# Mutating a nanobody against YtxJ

A tryptophan sits on a loop of YtxJ, a bacillithiol system redox-active protein from Bacillales, flanked by a histidine and an arginine. The site around it is made mostly of loops and mixes charged, polar and small hydrophobic side chains.

Target sequence: MVMSKIETEEQFNELLKEDTFLLFKHSVTCPVSAEAFEQYERYILENEQLKTAYLAVQEARPLSNYVAETFDVKHQSPQAILFKSGKPAWNESHWRITYDSLSKAITE

Starting nanobody: QVQLQESGGGLVQAGGSLRLSCAASGTDISDDDAGWYRQAPGKERELVAGITDDGSTHYADSVKSRFTISRDNAKNTVYLQMNSLKPEDTAVYYCAAFPSDDYDDDYWGQGTQVTVSS

Computed backbone of the complex, before any changes:
């Protein structure tokens, strides 16, 4: 399975070693996040080679904060962050996370 | 204590207009994305319109060109102008704000009823 749920800095930093890595910050109680998560799930099922993981903000707040602070990416939930060569290259949040926006960011 | 308070709902005839207001207290939402959602009886809550912290806007296809979202950061308030209302727009409308602080959950108002009669 190409998607995994992560909770720790160690798990995140291991994935960050990949050339391309997509992180999804999910709010499990938020309808906006549920809609975006469906878009994310659809994309990764059709693009199984993509290294990706999600965190549940309510369950992994220290990890969520670590990502925002370490990479200077304003926290949002839901939020998708694309890392290339260990650095943030693209991010979007809320209703802007769609199959199309993910595809564009990853392929361009 | 953070609160979002919607106002401006009510009963209106089809073709009419309403302006919803969402005033925030207890926090400054000017740096947050914000939006209006609605929920009709027996249906899931759906996005109506969104506005980013820098003012970019997004609309559901069903309301595009008829509704306009805006914000007045000096008043800590988000608005939804609803024109050419249809009975299908009948729902409880909720304001939401999405803080960037990882310790804060999203903020939601209690909702305001909009009823459009034919």
């Amino acid at each position: 399975m190409v998607m995994s749920k992560i909770e720790t800095e160690e798990q995140f930093n291991e994935l960050l070693k990949e050339d391309t890595f997509l992180l999804f910050k999910h709010s499990v109680t938020c309808p906006v996040s549920a809609e975006a998560f469906e878009q994310y799930e659809r994309y990764i099922l059709e693009n199984e080679q993509l290294k990706t993981a999600y965190l549940a903000v309510q369950e992994a707040r220290p990890l969520s904060n670590y990502v925002a602070e370490t990479f200077d990416v304003k926290h949002q939930s839901p939020q998708a962050i694309l890392f290339k060569s260990g650095k943030p290259a693209w991010n979007e949040s809320h209703w802007r996370i769609t199959y199309d926006s993910l595809s564009k960011a990853i392929t361009e | 204590q953070v609160q979002l308070q919607e106002s401006g709902g009510g009963l209106v005839q089809a073709g009419g207009s309403l302006r919803l207001s969402c005033a925030a207290s207890g926090t400054d939402i000017s740096d947050d994305d914000a939006g209006w959602y609605r929920q009709a009886p027996g249906k899931e809550r759906e996005l109506v319109a969104g506005i980013t912290d820098d003012g970019s806007t997004h609309y559901a296809d069903s309301v595009k060109s008829r509704f306009t979202i805006s914000r007045d950061n000096a008043k800590n308030t988000v608005y939804l102008q609803m024109n050419s209302l249809k009975p299908e727009d009948t729902a409880v409308y909720y304001c939401a704000a999405f803080p960037s602080d990882d310790y804060d959950d999203d903020y939601w108002g209690q909702g305001t009823q909009v009823t459009v009669s034919s």

Every structure and every change in binding described here is computed by a model, not measured. Residues are numbered sequentially along each chain, without an antibody numbering scheme. Each candidate is made from, and compared with, the best design so far, called the baseline.

## Y103I

What happens when Tyr103, in the binder's CDR3 loop, becomes isoleucine?

Result: Predicted binding is unchanged. The model cannot place the nanobody reliably with either side chain, so there are no contacts to compare. The starting design remains the baseline.

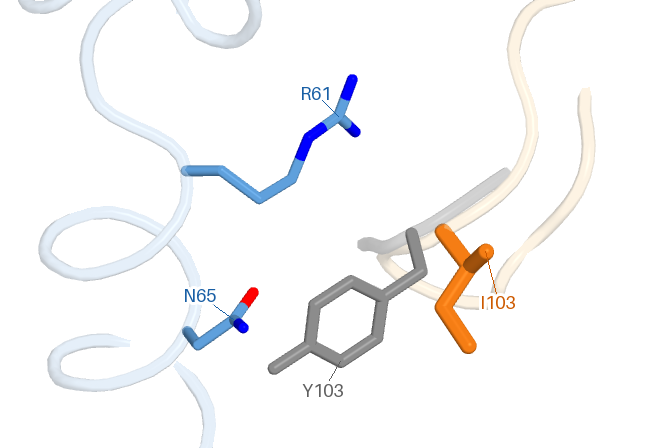
Y103I near target Arg61 and Asn65, with the old side chain in gray, the new one in orange and target residues in blue. In every panel, a dashed line is a polar contact in that particular model; a bond that most other predictions lack is treated as absent in the text.

## D102L

Next door in CDR3, what does trading charged Asp102 for hydrophobic leucine do?

Result: Computed binding stays level. The nanobody still has no dependable position on the target, and Asp102 stays.

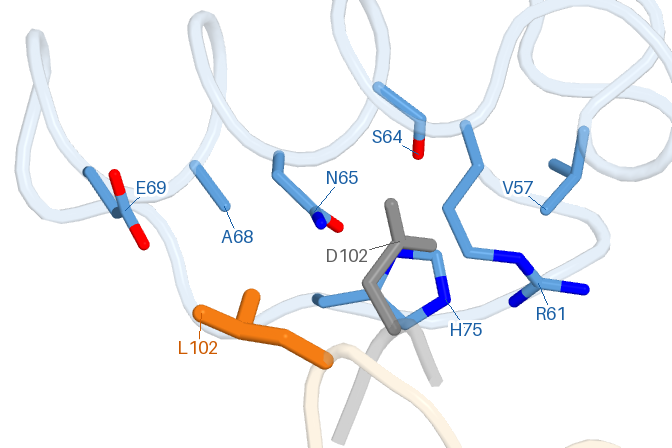
D102L with target residues including Val57, Arg61, Asn65 and His75.

## D28I

What follows from replacing Asp28 in CDR1 with isoleucine?

Result: Predicted binding is improved. The nanobody now takes up a defined position, yet Ile28 makes no consistent contact with the target, so direct contacts do not explain the gain. D28I enters the baseline.

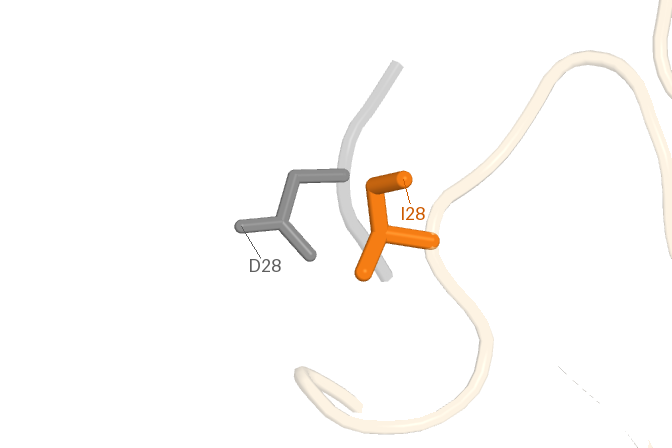
D28I, with no target residue near enough to be drawn.

## D105G

What if CDR3's Asp105 is cut back to glycine?

Result: Predicted binding is unchanged. Asp105 hydrogen-bonds to target Thr29, whereas glycine only grazes target Ser27 and Cys30. The binder's Asp104 also loses its hydrogen bond to target Ser77. Neither bond seems essential here, and the baseline stands.

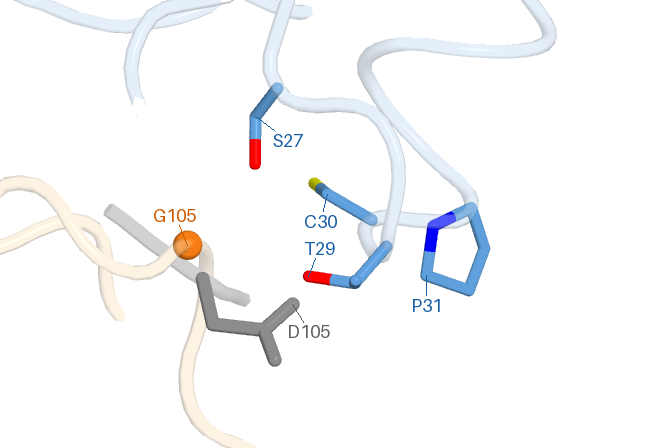
D105G beside target Ser27, Thr29, Cys30 and Pro31.

## D104Y

How does the interface respond to tyrosine in place of CDR3's Asp104?

Result: Computed binding goes down sharply. Asp104 forms a salt bridge with target Arg61, hydrogen-bonds to His75 and Ser77, rests against Val57 and bonds to Ser27 through its backbone. With tyrosine, no reliable complex emerges. A bulky, neutral ring probably cannot stand in for a compact carboxylate among these polar partners.

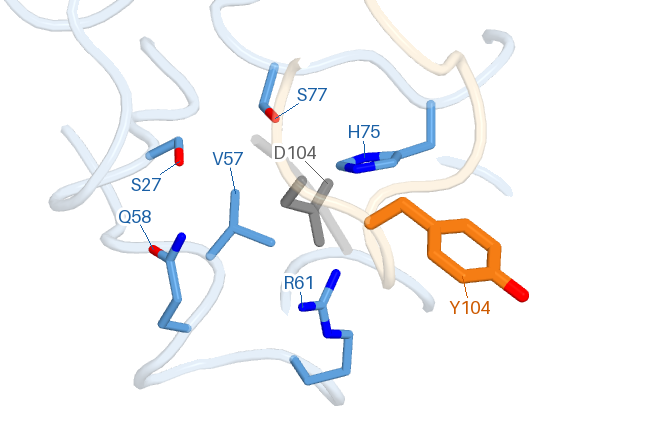
D104Y laid onto the earlier design's pose, among target residues including Ser27, Arg61, His75 and Ser77.

## D33N, G50L, H58G and F98L

What comes of combining D33N in CDR1, G50L and H58G in CDR2, and F98L in CDR3?

Result: Predicted binding is greatly reduced, and the nanobody's placement becomes uncertain. In the baseline all four positions meet target Trp95, Gly50 only lightly. Asp33 also hydrogen-bonds to target His94 and pairs with Arg96, while Phe98 lies against target Val32 and His94. The mutations plausibly disrupt the surface around the tryptophan, though none can be blamed alone.

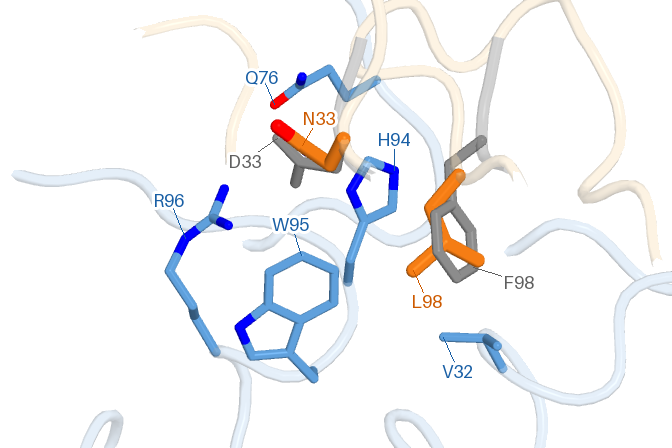
D33N and F98L laid onto the earlier design's pose, with target Val32, His94, Trp95 and Arg96.

## I29V, S100D, D105G and D106A

How does a candidate fare with I29V in CDR1 plus S100D, D105G and D106A in CDR3?

Result: Computed binding goes down, and the model no longer settles on a position. In the baseline, Ile29 has no lasting contact, Ser100 brushes target Lys74 and His75, and Asp105 bonds to target Thr29. Asp106 lies against target Cys30 and Val32, hydrogen-bonding to the latter's backbone. Since D105G alone is neutral, the cause probably involves the other mutations or their combination.

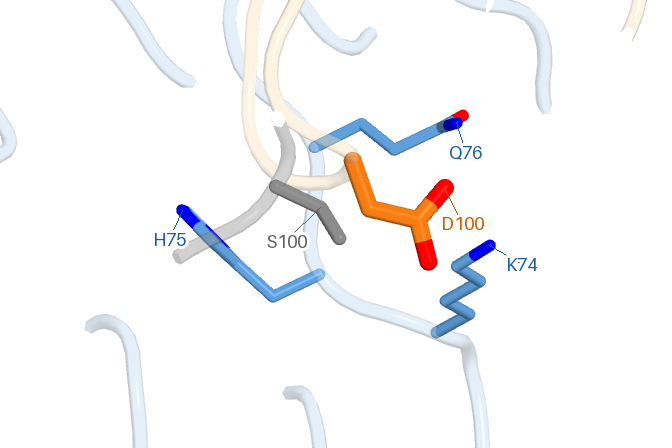
S100D laid onto the earlier design's pose, next to target Lys74, His75 and Gln76.

## G50N, I51V, D53G and H58G

What happens when CDR2 takes G50N, I51V, D53G and H58G together?

Result: Predicted binding is strongly reduced, with no trustworthy complex. In the baseline, Gly50 and Ile51 skim target Trp95, His58 leans on it, and Asp53 forms a salt bridge with target Lys74. The new glycines remove those last two side chains and may loosen the loop, but the effects cannot be separated. The baseline still carries only D28I.

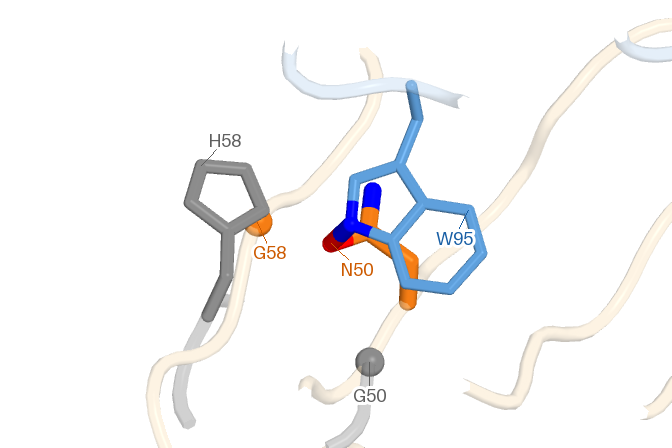
G50N and H58G with target Trp95.

## I29V, A34V, S56R and H58D

What about I29V and A34V in CDR1, joined by S56R and H58D in CDR2?

Result: Computed binding goes up. Ser56 has no regular partner, but Arg56 forms a salt bridge with target Glu92, although it also lies against the like-charged target Arg96. Asp58 keeps the histidine's packing against target Trp95, adds a hydrogen bond to it and pairs with Arg96, which loses its salt bridge to binder Asp33.

Position 29 still has no stable contact, and position 34 still only grazes the tryptophan. The CDR2 pair is thus the likelier source of the gain, though no candidate isolates it. All four mutations join the baseline.

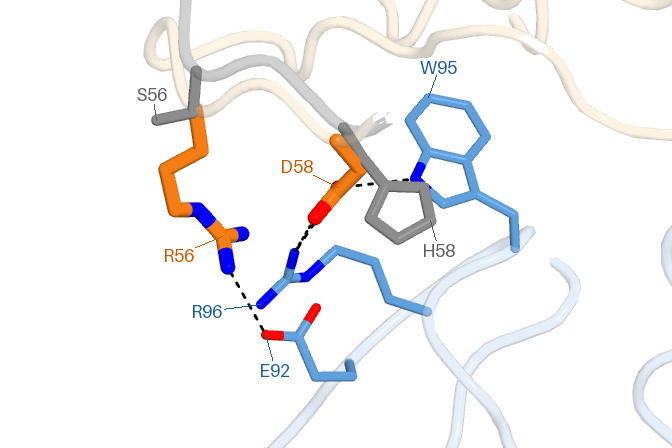
H58D and S56R with target Glu92, Trp95 and Arg96.

## D105G

On this new baseline, what does glycine at CDR3 position 105 do?

Result: Predicted binding is again unchanged. The hydrogen bond to target Thr29 disappears and glycine finds no regular partner, which reinforces the inference that this bond adds little. Asp105 stays.

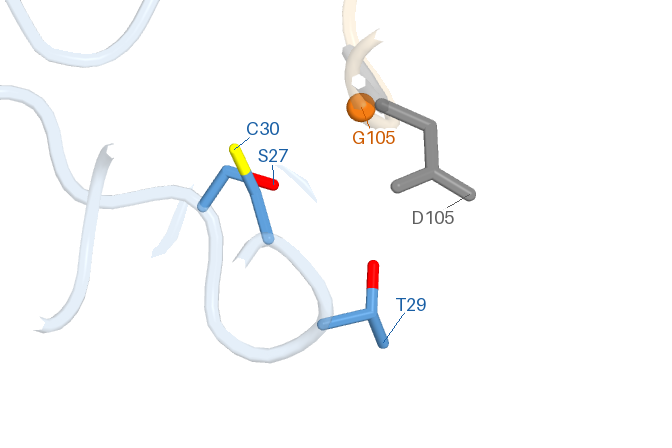
D105G near target Ser27, Thr29 and Cys30.

## F98V

What is the effect of turning CDR3's Phe98 into valine?

Result: Computed binding goes down steeply. Valine still meets target Val32 and His94 but no longer reaches Trp95. Meanwhile, target Arg96 switches its salt bridge from binder Asp58 to Asp33. Hydrophobicity alone appears insufficient here: the large ring seems needed to span all three target residues. Phe98 is retained.

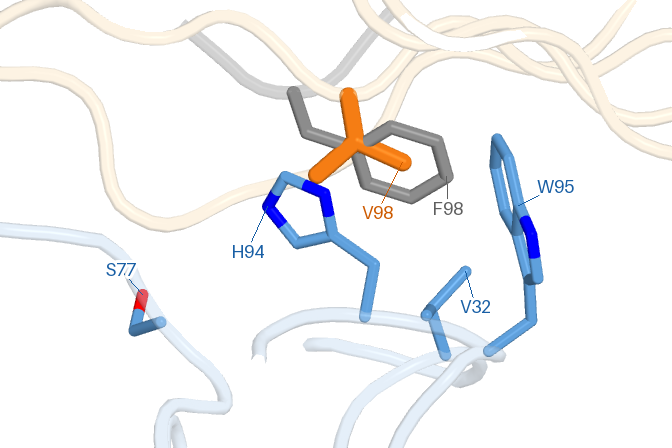
F98V with target Val32, Ser77, His94 and Trp95.

## D106A

And if CDR3's Asp106 becomes alanine on its own?

Result: Predicted binding is greatly improved. Aspartate presses against target Cys30, while alanine touches it only lightly. Elsewhere in the loop, binder Asp105 now rests on that cysteine, and binder Asp102 gains packing and a salt bridge with target Arg61.

Removing a charge beside the largely nonpolar target stretch from Cys30 to Val32 may let CDR3 settle better. D106A is carried forward. It also appears in an earlier group that lowers computed binding, so a group's outcome need not hold for each member.

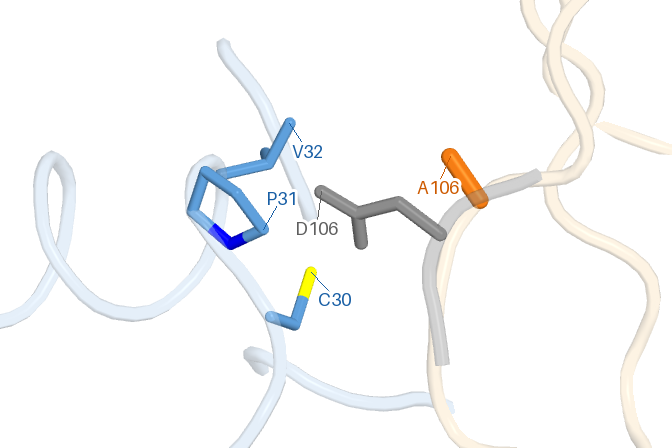
D106A beside target Cys30, Pro31 and Val32.

## D102E

Does lengthening CDR3's Asp102 to glutamate make a difference?

Result: Computed binding holds steady. Glutamate keeps the backbone hydrogen bond and packing with target Arg61 but loses the salt bridge, suggesting that this charge pair is dispensable. The baseline keeps aspartate.

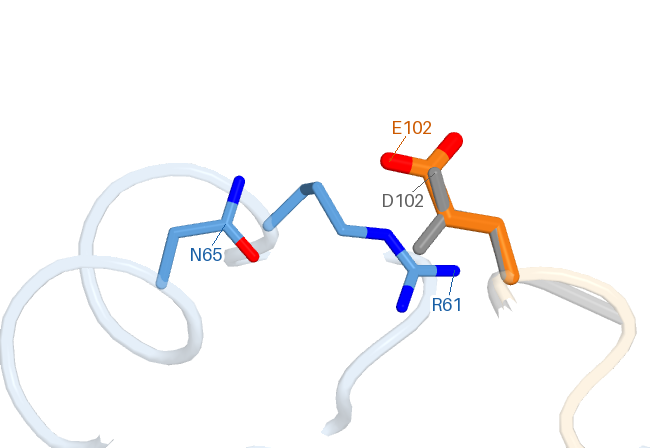
D102E with target Arg61 and Asn65.

## I51V

What does shortening CDR2's Ile51 to valine do?

Result: Predicted binding is unchanged. Both residues make only glancing contact with target Trp95, so the missing methyl group probably has little role at the interface. The mutation is not kept.

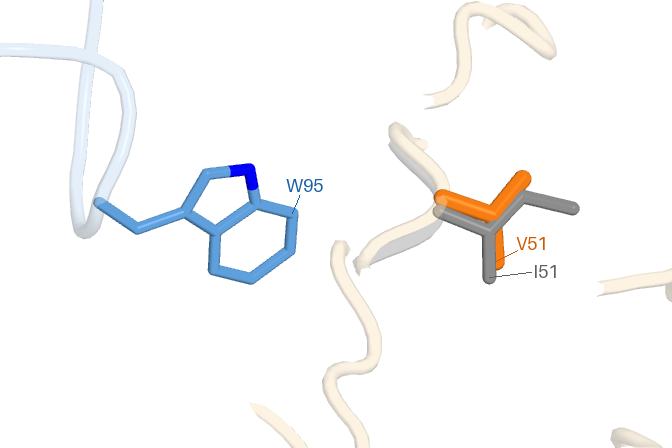
I51V near target Trp95.

## G35R, D58E, S100A and D104Y

How do G35R in CDR1, D58E in CDR2, and S100A and D104Y in CDR3 act together?

Result: Computed binding goes down a long way, and the model cannot dock the candidate with confidence. In the baseline, Gly35 grazes target Trp95, while Asp58 packs against it and hydrogen-bonds to it. Ser100 rests on target Lys74 and bonds to the backbone of His75, and Asp104 holds its polar network around target Arg61.

D104Y is damaging alone on an earlier baseline and could account for the loss, though crowding of the tryptophan by Arg35 may contribute. None of these mutations is kept.

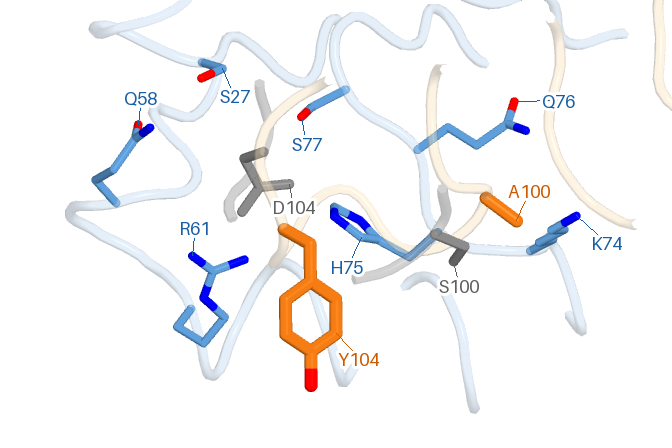
D104Y and S100A laid onto the earlier design's pose, with target residues including Arg61, Lys74, His75 and Ser77.

## D105M

What happens with methionine in place of CDR3's Asp105?

Result: Predicted binding is greatly reduced. Aspartate's packing against target Cys30 gives way to a faint contact with Thr29, and binder Asp102 loses its packing and salt bridge with target Arg61.

Glycine is tolerated here on earlier baselines, so the long side chain, perhaps by displacing the loop, is a likelier cause than the missing charge. The lost salt bridge is a weak explanation by itself, since D102E gives it up at no cost. Asp105 remains.

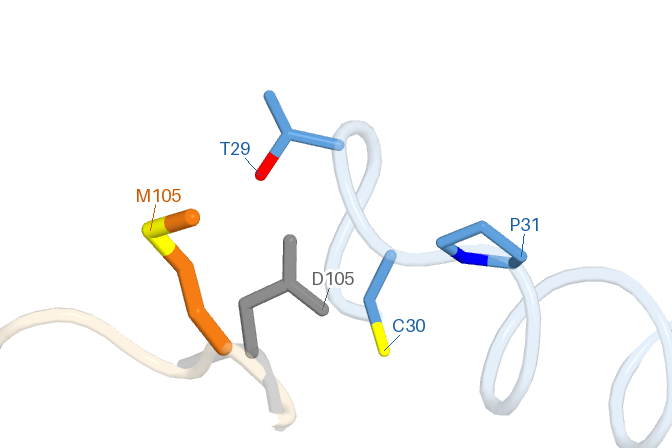
D105M beside target Thr29, Cys30 and Pro31.

## D102T

How does threonine fare in place of CDR3's Asp102?

Result: Computed binding stays about the same. Like glutamate, threonine preserves the backbone hydrogen bond and packing with target Arg61 without the salt bridge. This position apparently needs no negative charge, and the baseline stands.

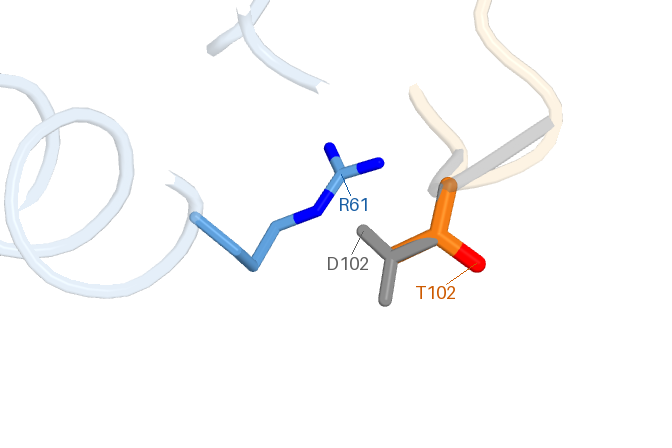
D102T with target Arg61.

## The best design

The best design is the baseline established by D106A, carrying D28I, I29V, A34V, S56R, H58D and D106A. Its predicted binding is greatly improved over the start, and its interface is modelled with confidence.

Final sequence: QVQLQESGGGLVQAGGSLRLSCAASGTIVSDDDVGWYRQAPGKERELVAGITDDGRTDYADSVKSRFTISRDNAKNTVYLQMNSLKPEDTAVYYCAAFPSDDYDDAYWGQGTQVTVSS

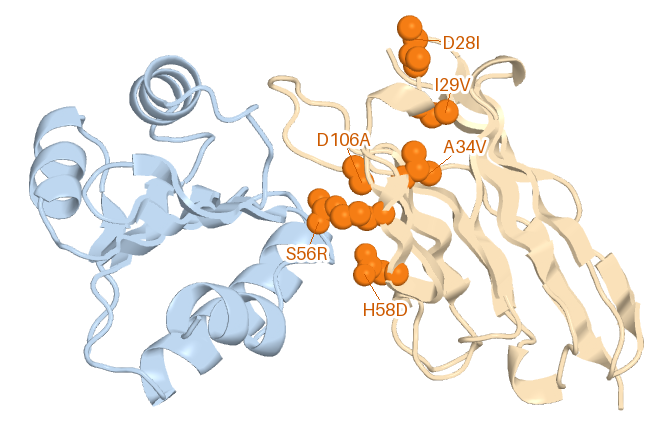
The whole final complex, with the target in pale blue, the binder in pale orange and side chains that differ from the start as orange spheres.

## What does this target want from a binder?

The predictions favor a binder that surrounds target Trp95. A large aromatic ring at binder position 98 spans target Val32, His94 and Trp95, while the binder's Asp33, Asp58 and framework Leu47 also lie against the tryptophan. The two aspartates add hydrogen bonds, to target His94 and Trp95 respectively.

They also favor a short acidic side chain at binder position 104, facing target Arg61, His75 and Ser77. Salt bridges from binder Asp53 to target Lys74 and from binder Arg56 to target Glu92 accompany these anchors, although neither is tested alone. Small, uncharged alanine is preferred to aspartate at binder position 106, and isoleucine to aspartate at 28, despite its lack of steady contact.

Binder positions 51 and 102 tolerate the substitutions tried. For predicted binding, the changes to avoid are shrinking Phe98, putting a bulky ring at 104, placing a long hydrophobic side chain at 105, and stripping several contact side chains from around the target's tryptophan at once.